# Binder Side Chains on the Helical Face of a MazG Enzyme

Target, MazG nucleotide pyrophosphohydrolase from Mahella (possibly one domain of it): MHLNWNAMRDEVNDLLDTKGFKESLNNKWQLAALLHTEVVELQLADNTDEEELELADLFIRALNLVIANDMDLSQCDFSDTSWMTLLKQNRDFRAVDCLNYAIVQYTEAIKKHKGLTEENHSIIMILQALIQYADILGLDINHIFRRKMDINWGRPYRYGTGMEEPAYS

Starting binder, a 71-residue minibinder: MSEEQKENKKKLKKASKDLQDFIFSAVKEGKITEEVIEKVSALLSELLTIIKNGGDKDDIEKLIKKIKKLQ

Here is the predicted structure of the unmutated complex.
Amino acid sequence: MHLNWNAMRDEVNDLLDTKGFKESLNNKWQLAALLHTEVVELQLADNTDEEELELADLFIRALNLVIANDMDLSQCDFSDTSWMTLLKQNRDFRAVDCLNYAIVQYTEAIKKHKGLTEENHSIIMILQALIQYADILGLDINHIFRRKMDINWGRPYRYGTGMEEPAYS
Amino acid sequence: MSEEQKENKKKLKKASKDLQDFIFSAVKEGKITEEVIEKVSALLSELLTIIKNGGDKDDIEKLIKKIKKLQ
Repeated sequence: MHLNWNAMRDEVNDLLDTKGFKESLNNKWQLAALLHTEVVELQLADNTDEEELELADLFIRALNLVIANDMDLSQCDFSDTSWMTLLKQNRDFRAVDCLNYAIVQYTEAIKKHKGLTEENHSIIMILQALIQYADILGLDINHIFRRKMDINWGRPYRYGTGMEEPAYS
Repeated sequence: MSEEQKENKKKLKKASKDLQDFIFSAVKEGKITEEVIEKVSALLSELLTIIKNGGDKDDIEKLIKKIKKLQ
């Protein structure tokens, strides 16, 4: 599976700007909590179509963290996934348990002010866990991302909430 | 899926929605603190555990009560 992470990040950033959600990037706690709720929605999906869309939403929300931290994903190492193998072997973690673990690592990094290096490491862990989840489901990340982004681009400003565009960024 | 299982899943979906609504409301009102988010994260992890284990009605009801206390 070939992924152009920076192109995906940039398209999500353009979406947030166009649809009036850029200020949401100002609160990392909100970003983490909303990402966490999407994991619950993924687990409660009623069918495979809903599951695919929820997984795509998780990728999009994880890319919000990437954008908030101004990460250049071409400079990031995705190759070491041994942390998931060890958790699966030693603690009987499923793919969703690895994803939840990574999200908790991100919130711990913020809570304890561990700095951007630790934050960015946990964001890479979240992306790695999402890639594994997609692989287990036999899903093409490029396809589900394209599908969900096309839906989001078709939605109105602020997805129809009626909120006005701020006078400033 | 049994009628009880369908009802429990419906309650879990509502619990998830209530947490999302709480997060959005707290953000709009400027009430997001580290303590609030820690409580929300703990409740979301508990919700995932209940889903994983097929938690019984009593666990779901206790979770719903905890969510109401946030509000």

MazG enzymes hydrolyze nucleoside triphosphates. The site centered on a target helix running from W29 to L44, with a second helix, D97 to K111, beside it. Greasy residues (A33, L34, V39, V40, L44) formed its middle, and charged ones (D46, R94, D97, K111) lay around them. The binder covered this surface with two helices joined by a short loop; a third helix followed.

The structures and binding effects described here are plausible, but all are computed, not measured.

## The second helix, from W29 to D97

The first mutant carried E34→A, S45→E, I51→L and K52→S. In the starting design, E34 packed on the target's W29, S45 sat loosely near H36 and N100, I51 lay against Q43 and L44, and K52 packed on R94 while forming a salt bridge with D97. Predicted affinity was lower, so the working design stayed as it was. A34 still touched W29 and E45 made only slight contact with H36 and V104, but L51 lost Q43, and S52 had a hydrogen bond to R94 in place of the salt bridge. Losing the charge pair with D97 may have contributed.

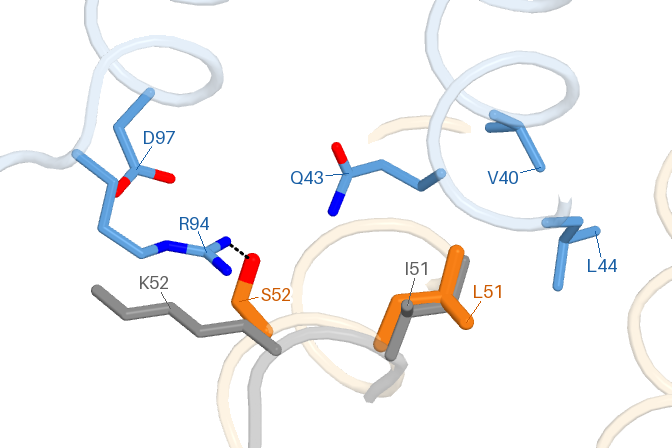
I51→L and K52→S near target residues V40, Q43, L44, R94 and D97, with the old side chains in gray, the new ones in orange and the target in blue. Only one of the repeated predictions is pictured each time, with dashes for its possible hydrogen bonds; the text goes by what most predictions agree on, which may be fewer bonds.

The next mutant combined E38→M with K52→M. Binder E38 had packed on the target's K111 and formed a salt bridge with it; K52 had its contacts with R94 and D97. This mutant was expected to be a weaker binder, and neither mutation was kept. M38 scarcely met K111, and M52 packed on R94 without reaching D97. Methionine has no charge, so both salt bridges were gone, which probably mattered.

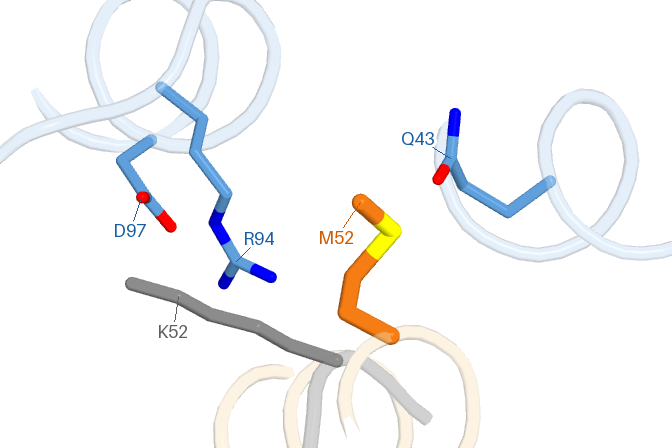
K52→M beside target residues Q43, R94 and D97.

Then came Q20→M, E38→W, L44→Q and L48→N. Q20 had lightly touched T37, and E38 had paired with K111. Binder L44 had packed on H36 and T37, and L48 on V39, V40 and N100. The mutant was predicted to bind much more weakly and was set aside. The model gave no trustworthy placement, so new contacts could not be read. Putting polar groups where two leucines had met a largely greasy surface is one plausible cause.

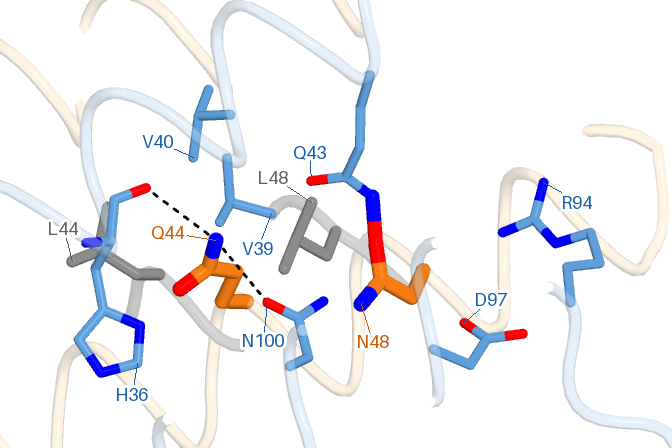
L44→Q and L48→N near target residues H36, V39, V40, Q43, R94, D97 and N100.

Another four mutations were K13→E, L47→A, I51→L and K52→E. K13 had packed on the target's L44 and bridged to D46, L47 had packed on V40, and I51 and K52 held the contacts already described. Predicted binding was greatly reduced, and the working design did not change. Again the computed pose was too uncertain to interpret. Both lysines had become acids near target acids, so repulsion is a reasonable suspicion, though the smaller A47 may also have cost something.

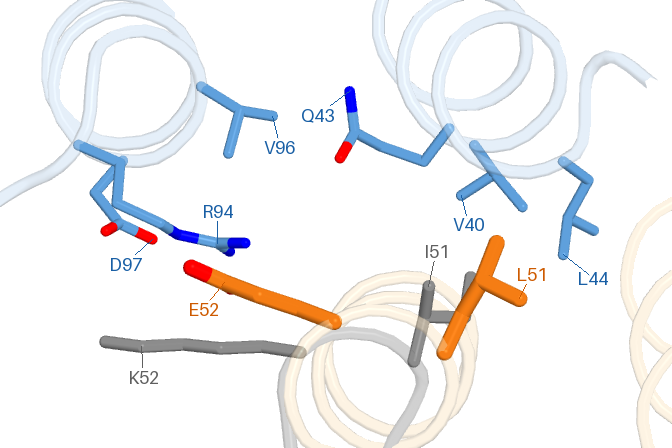
K52→E and I51→L, laid onto the earlier design's pose, near target residues V40, Q43, L44, R94, V96 and D97.

## The loop and the lysines near D46

K28→M, I32→M and L47→M were tried together. K28 had no steady target contact, I32 in the loop brushed N27 and W29, and L47 packed on V40. Predicted affinity was essentially unchanged, and the mutations were not carried forward. M28 still touched nothing steadily, M32 kept only a light contact with N27, and M47 remained on V40. Methionine is also greasy, which may be why it served at position 47.

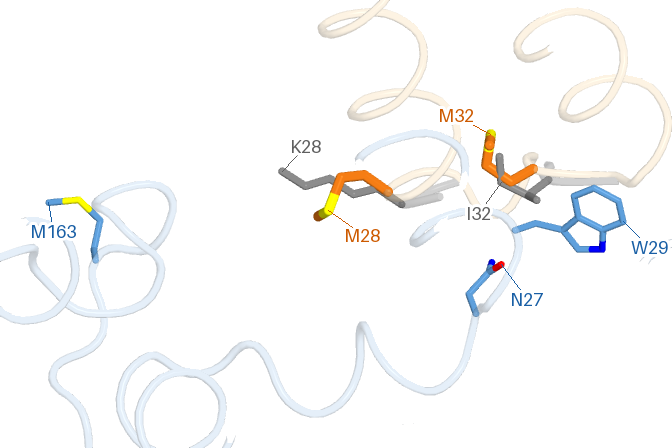
I32→M and K28→M near target residues N27, W29 and M163.

The following mutant had K9→A, I37→T and E38→K. K9 had been busy: it hydrogen-bonded to the backbone of the target's L44 and A45, packed on L44 and bridged to D46. I37 had packed on W29, and E38 had paired with K111. The mutant was expected to be a far weaker binder, and the working design was retained. No dependable pose emerged. The changes removed one charge pair and set a lysine opposite K111, a likely source of repulsion.

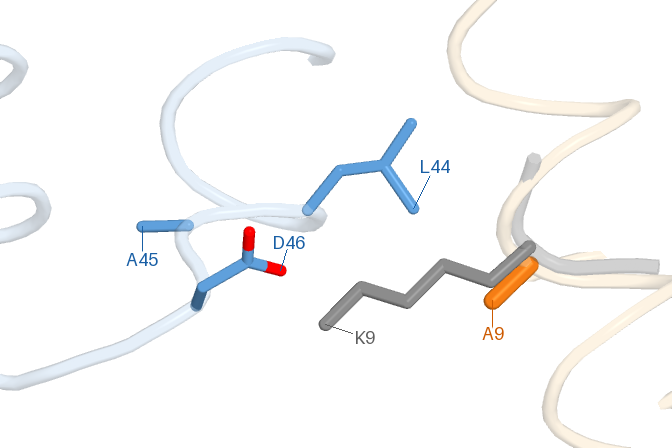
K9→A near target residues L44, A45 and D46.

K13→I, E34→D, I51→F and K52→L were then combined. These positions had met L44 and D46, W29, Q43 and L44, and R94 and D97, respectively. Predicted affinity fell sharply, so all four were dropped. With no reliable placement, the damage could not be assigned to any one of them. Two lysines that had faced target acids were now uncharged, which probably hurt.

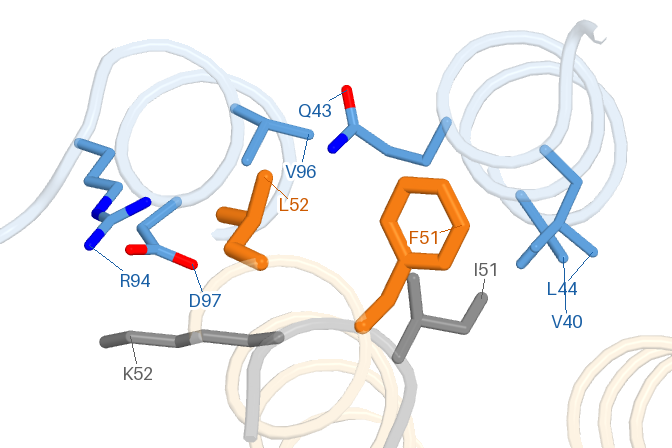
I51→F and K52→L near target residues V40, Q43, L44, R94, V96 and D97.

A smaller combination was K13→E with S41→T. K13 had its packing on L44 and its bridge to D46, while S41 merely grazed H36. This mutant, too, was predicted to bind much more weakly, and it was not adopted. The pose could not be trusted. An acid near D46 would be expected to repel it, making K13→E the likelier culprit, although the pair was not separated.

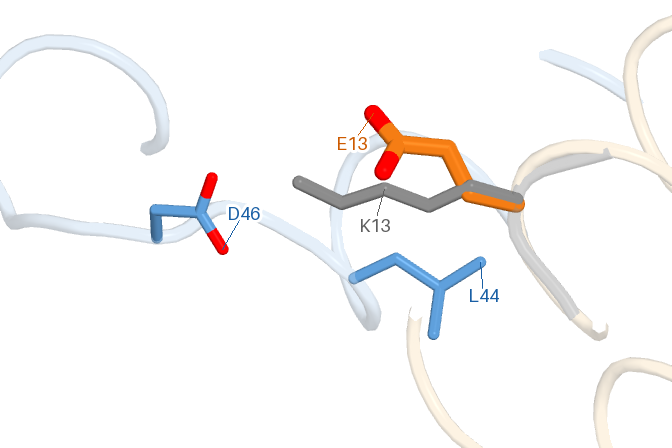
K13→E, laid onto the earlier design's pose, near target residues L44 and D46.

Next, K13→R was joined by S16→A and I23→E. K13 touched L44 and D46, S16 hydrogen-bonded to the target's E41, and I23 packed on A33 and L34. The result was lower predicted affinity, and the working design stood. The binder shifted on the surface: R13 bridged to E41 instead of D46, A16 packed on V40, and E23 hydrogen-bonded to H36. K9 lost its bond to the A45 backbone, and V27 left Q30. A charged side chain replacing greasy I23 may have helped cause this.

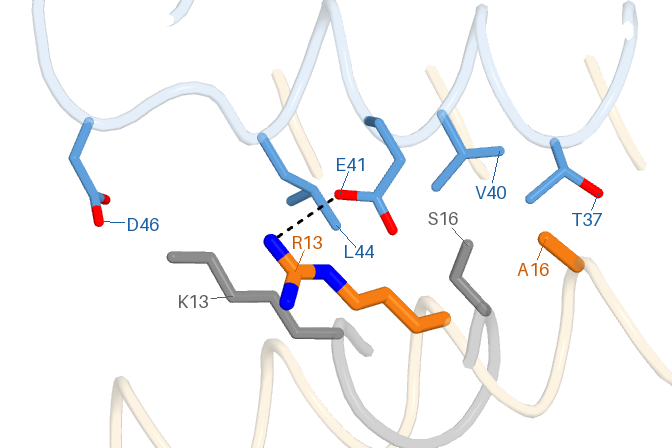
K13→R and S16→A near target residues T37, V40, E41, L44 and D46.

K9→L, K13→P and E38→A formed another set. All three original residues had formed salt bridges, the lysines with D46 and E38 with K111. Predicted binding was severely reduced, and nothing was carried forward. The model offered no pose firm enough to read. Besides the lost charges, proline tends to disrupt a helix, and position 13 lay within one.

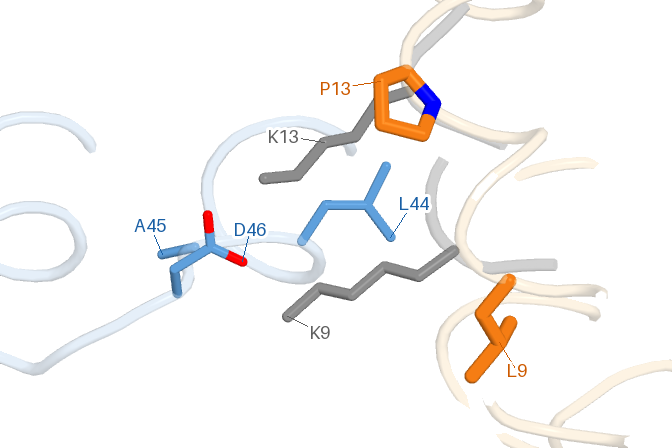
K9→L and K13→P, laid onto the earlier design's pose, near target residues L44, A45 and D46.

## The middle of both helices

F24→Y, I37→K and I51→Q were tested together. F24 had packed on L34, I37 on W29, and I51 on Q43 and L44. Predicted binding was about the same, and the working design was left alone. Y24 spread over Q30, L34, E165 and P166, while K37 and Q51 kept their predecessors' contacts. V27 gained W29, but E38 lost its packing on K111. The gains and losses may simply have offset each other.

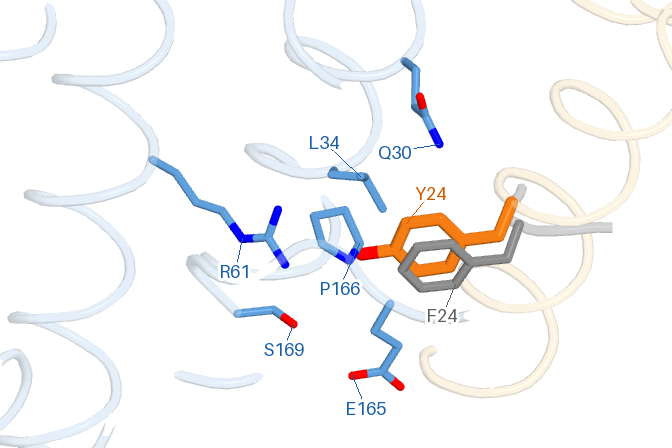
F24→Y near target residues Q30, L34, R61, E165, P166 and S169.

Q20→E and S41→I came next, at two positions with only slight contacts, to T37 and H36 respectively. The mutant was expected to be a stronger binder, and both mutations entered the working design. I41 now packed on A33 and H36. E20, by contrast, sat near the target's own E38, a like charge, and L48 lost N100. The larger greasy side chain at 41 is the more natural explanation, but the two were never tried apart.

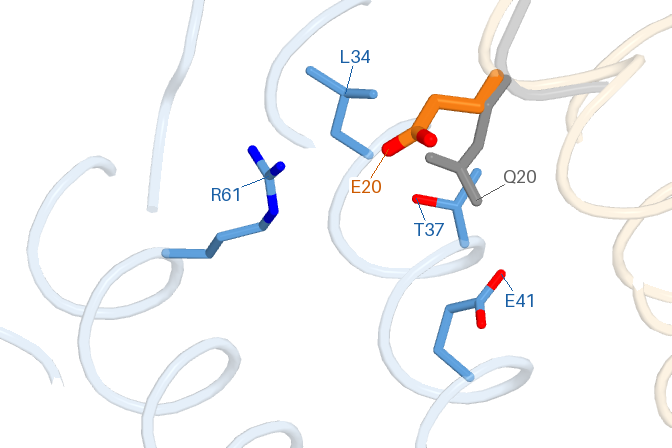
Q20→E near target residues L34, T37, E41 and R61.

With those in place, L12→Q and F24→I were introduced. L12 packed on L44, and F24 now lay against L34, P166 and Y168. Predicted affinity decreased greatly, so the working design kept L12 and F24. Q12 still touched L44, but I24 had no steady contact at all. I41 gained T107, and I51 lost Q43. The smaller, non-aromatic side chain at 24 probably left a gap, though L12→Q may have added to the loss.

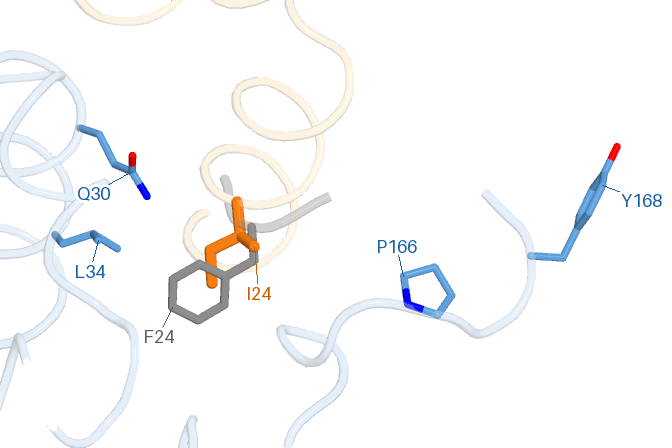
F24→I near target residues Q30, L34, P166 and Y168.

K28→R, E34→Q, I37→F and L47→F followed. K28 touched nothing steadily, E34 and I37 packed on W29, and L47 on V40. This left predicted affinity nearly level, and the mutations were not retained. R28 remained idle, Q34 kept W29, F37 added A33 to W29, and F47 stayed on V40. The broadly preserved packing fits the small net effect.

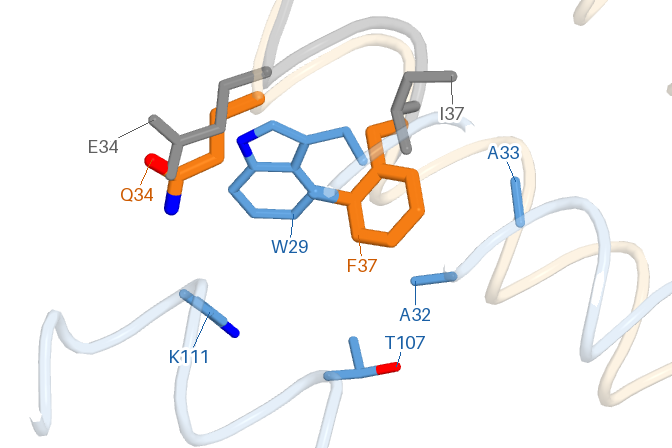
I37→F and E34→Q near target residues W29, A32, A33, T107 and K111.

I51→M was made alone, where isoleucine packed on Q43 and L44. The mutant was predicted to bind more weakly, so I51 remained. Because nothing else had changed, the loss belonged to this mutation. M51 nevertheless touched the same two residues, and binder L44 even gained V40; the contacts do not explain the result.

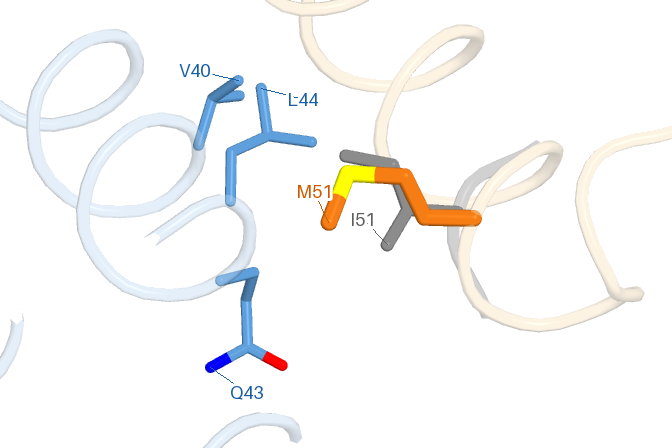
I51→M near target residues V40, Q43 and L44.

## The first helix, the loop and the R94–D97 edge

I23→V, F24→R and L44→Y were combined. I23 packed on A33 and L34, F24 on L34, P166 and Y168, and binder L44 on H36 and T37. Predicted affinity increased, and all three joined the working design. V23 kept A33, R24 formed a salt bridge with E165, and Y44 held its old contacts while adding a hydrogen bond to T37. E20 moved onto L34, V27 reached N27 and I32 packed on W29, whereas E34 lost W29 and I41 lost H36. The new polar partners plausibly outweighed the losses.

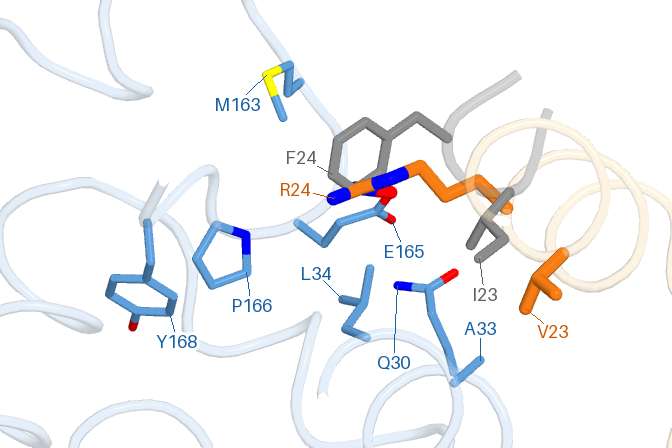
F24→R and I23→V near target residues Q30, A33, L34, M163, E165, P166 and Y168.

S16→N was another single mutation; S16 by then packed on V40. The mutant was predicted to bind much more tightly, and N16 was kept. It hydrogen-bonded to the backbone of T37 and packed on both T37 and V40, while binder V40 gained W29. Asparagine is larger than serine and still polar, which suits a spot offering both a greasy surface and an exposed backbone.

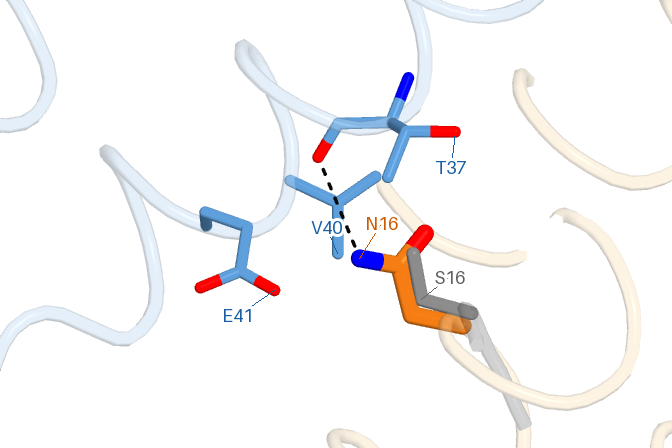
S16→N near target residues T37, V40 and E41.

V27→A, I32→L, K52→R and K65→A were then added together. V27 packed on N27 and Q30, I32 on W29, and K52 on R94, a like charge; K65 had no steady contact. Predicted binding was improved, and all four were accepted. A27 kept only Q30, L32 gained Q30 alongside W29, and A65 stayed clear of the target. R52 remained near R94 but formed a salt bridge with D97, perhaps the most useful change, although the set was not dissected.

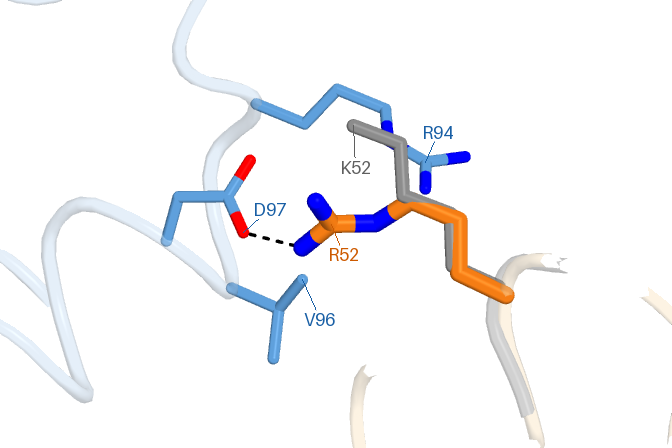
K52→R near target residues R94, V96 and D97.

This mutant was the overall best, and is expected to be a far stronger binder than the starting design: MSEEQKENKKKLKKANKDLEDFVRSAAKEGKLTEEVIEKVIALYSELLTIIRNGGDKDDIEKLIAKIKKLQ

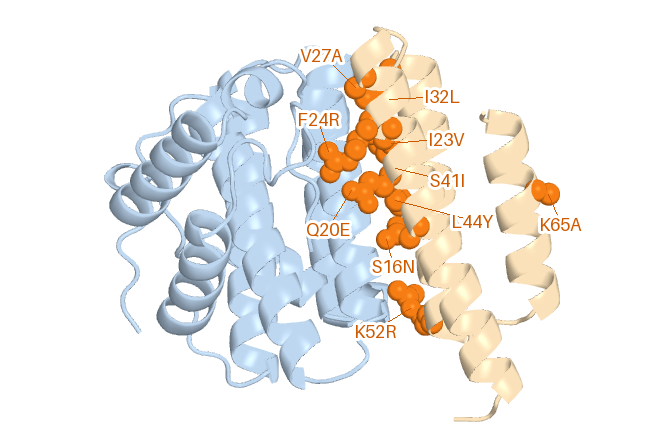
The whole complex, with the target in pale blue, the binder in pale orange and the side chains that differ from the start as orange spheres.

## What this target wants from a binder

The predictions favored a greasy center with matched charges around it. L12, L47, L48 and I51 lined the center against V39, V40 and L44. Position 47 tolerated methionine or phenylalanine, while alanine appeared only in a much weaker combination. Position 51 favored isoleucine: methionine alone was predicted to weaken binding, though glutamine passed without net change in company.

Near D46, the predictions favored lysine at 9 and 13; every mutant altered there was predicted to be weaker, always alongside other mutations. Position 52 called for a positive charge facing D97, and position 38 for an acid facing K111. Neutral or reversed charges at these two appeared only in weaker mutants.

Position 16 had the clearest lesson: asparagine, small and polar, reached the T37 backbone and was tested alone. Tyrosine at 44, arginine at 24 facing E165, valine at 23 and isoleucine at 41 were also favored, but only within combinations. W29 accepted varied partners at 37, including lysine and phenylalanine.

The predictions advised against acids near D46 or D97, a lysine opposite K111, and a glutamate at 23 against A33 and L34. Positions without steady contact, such as 28, offered little to gain.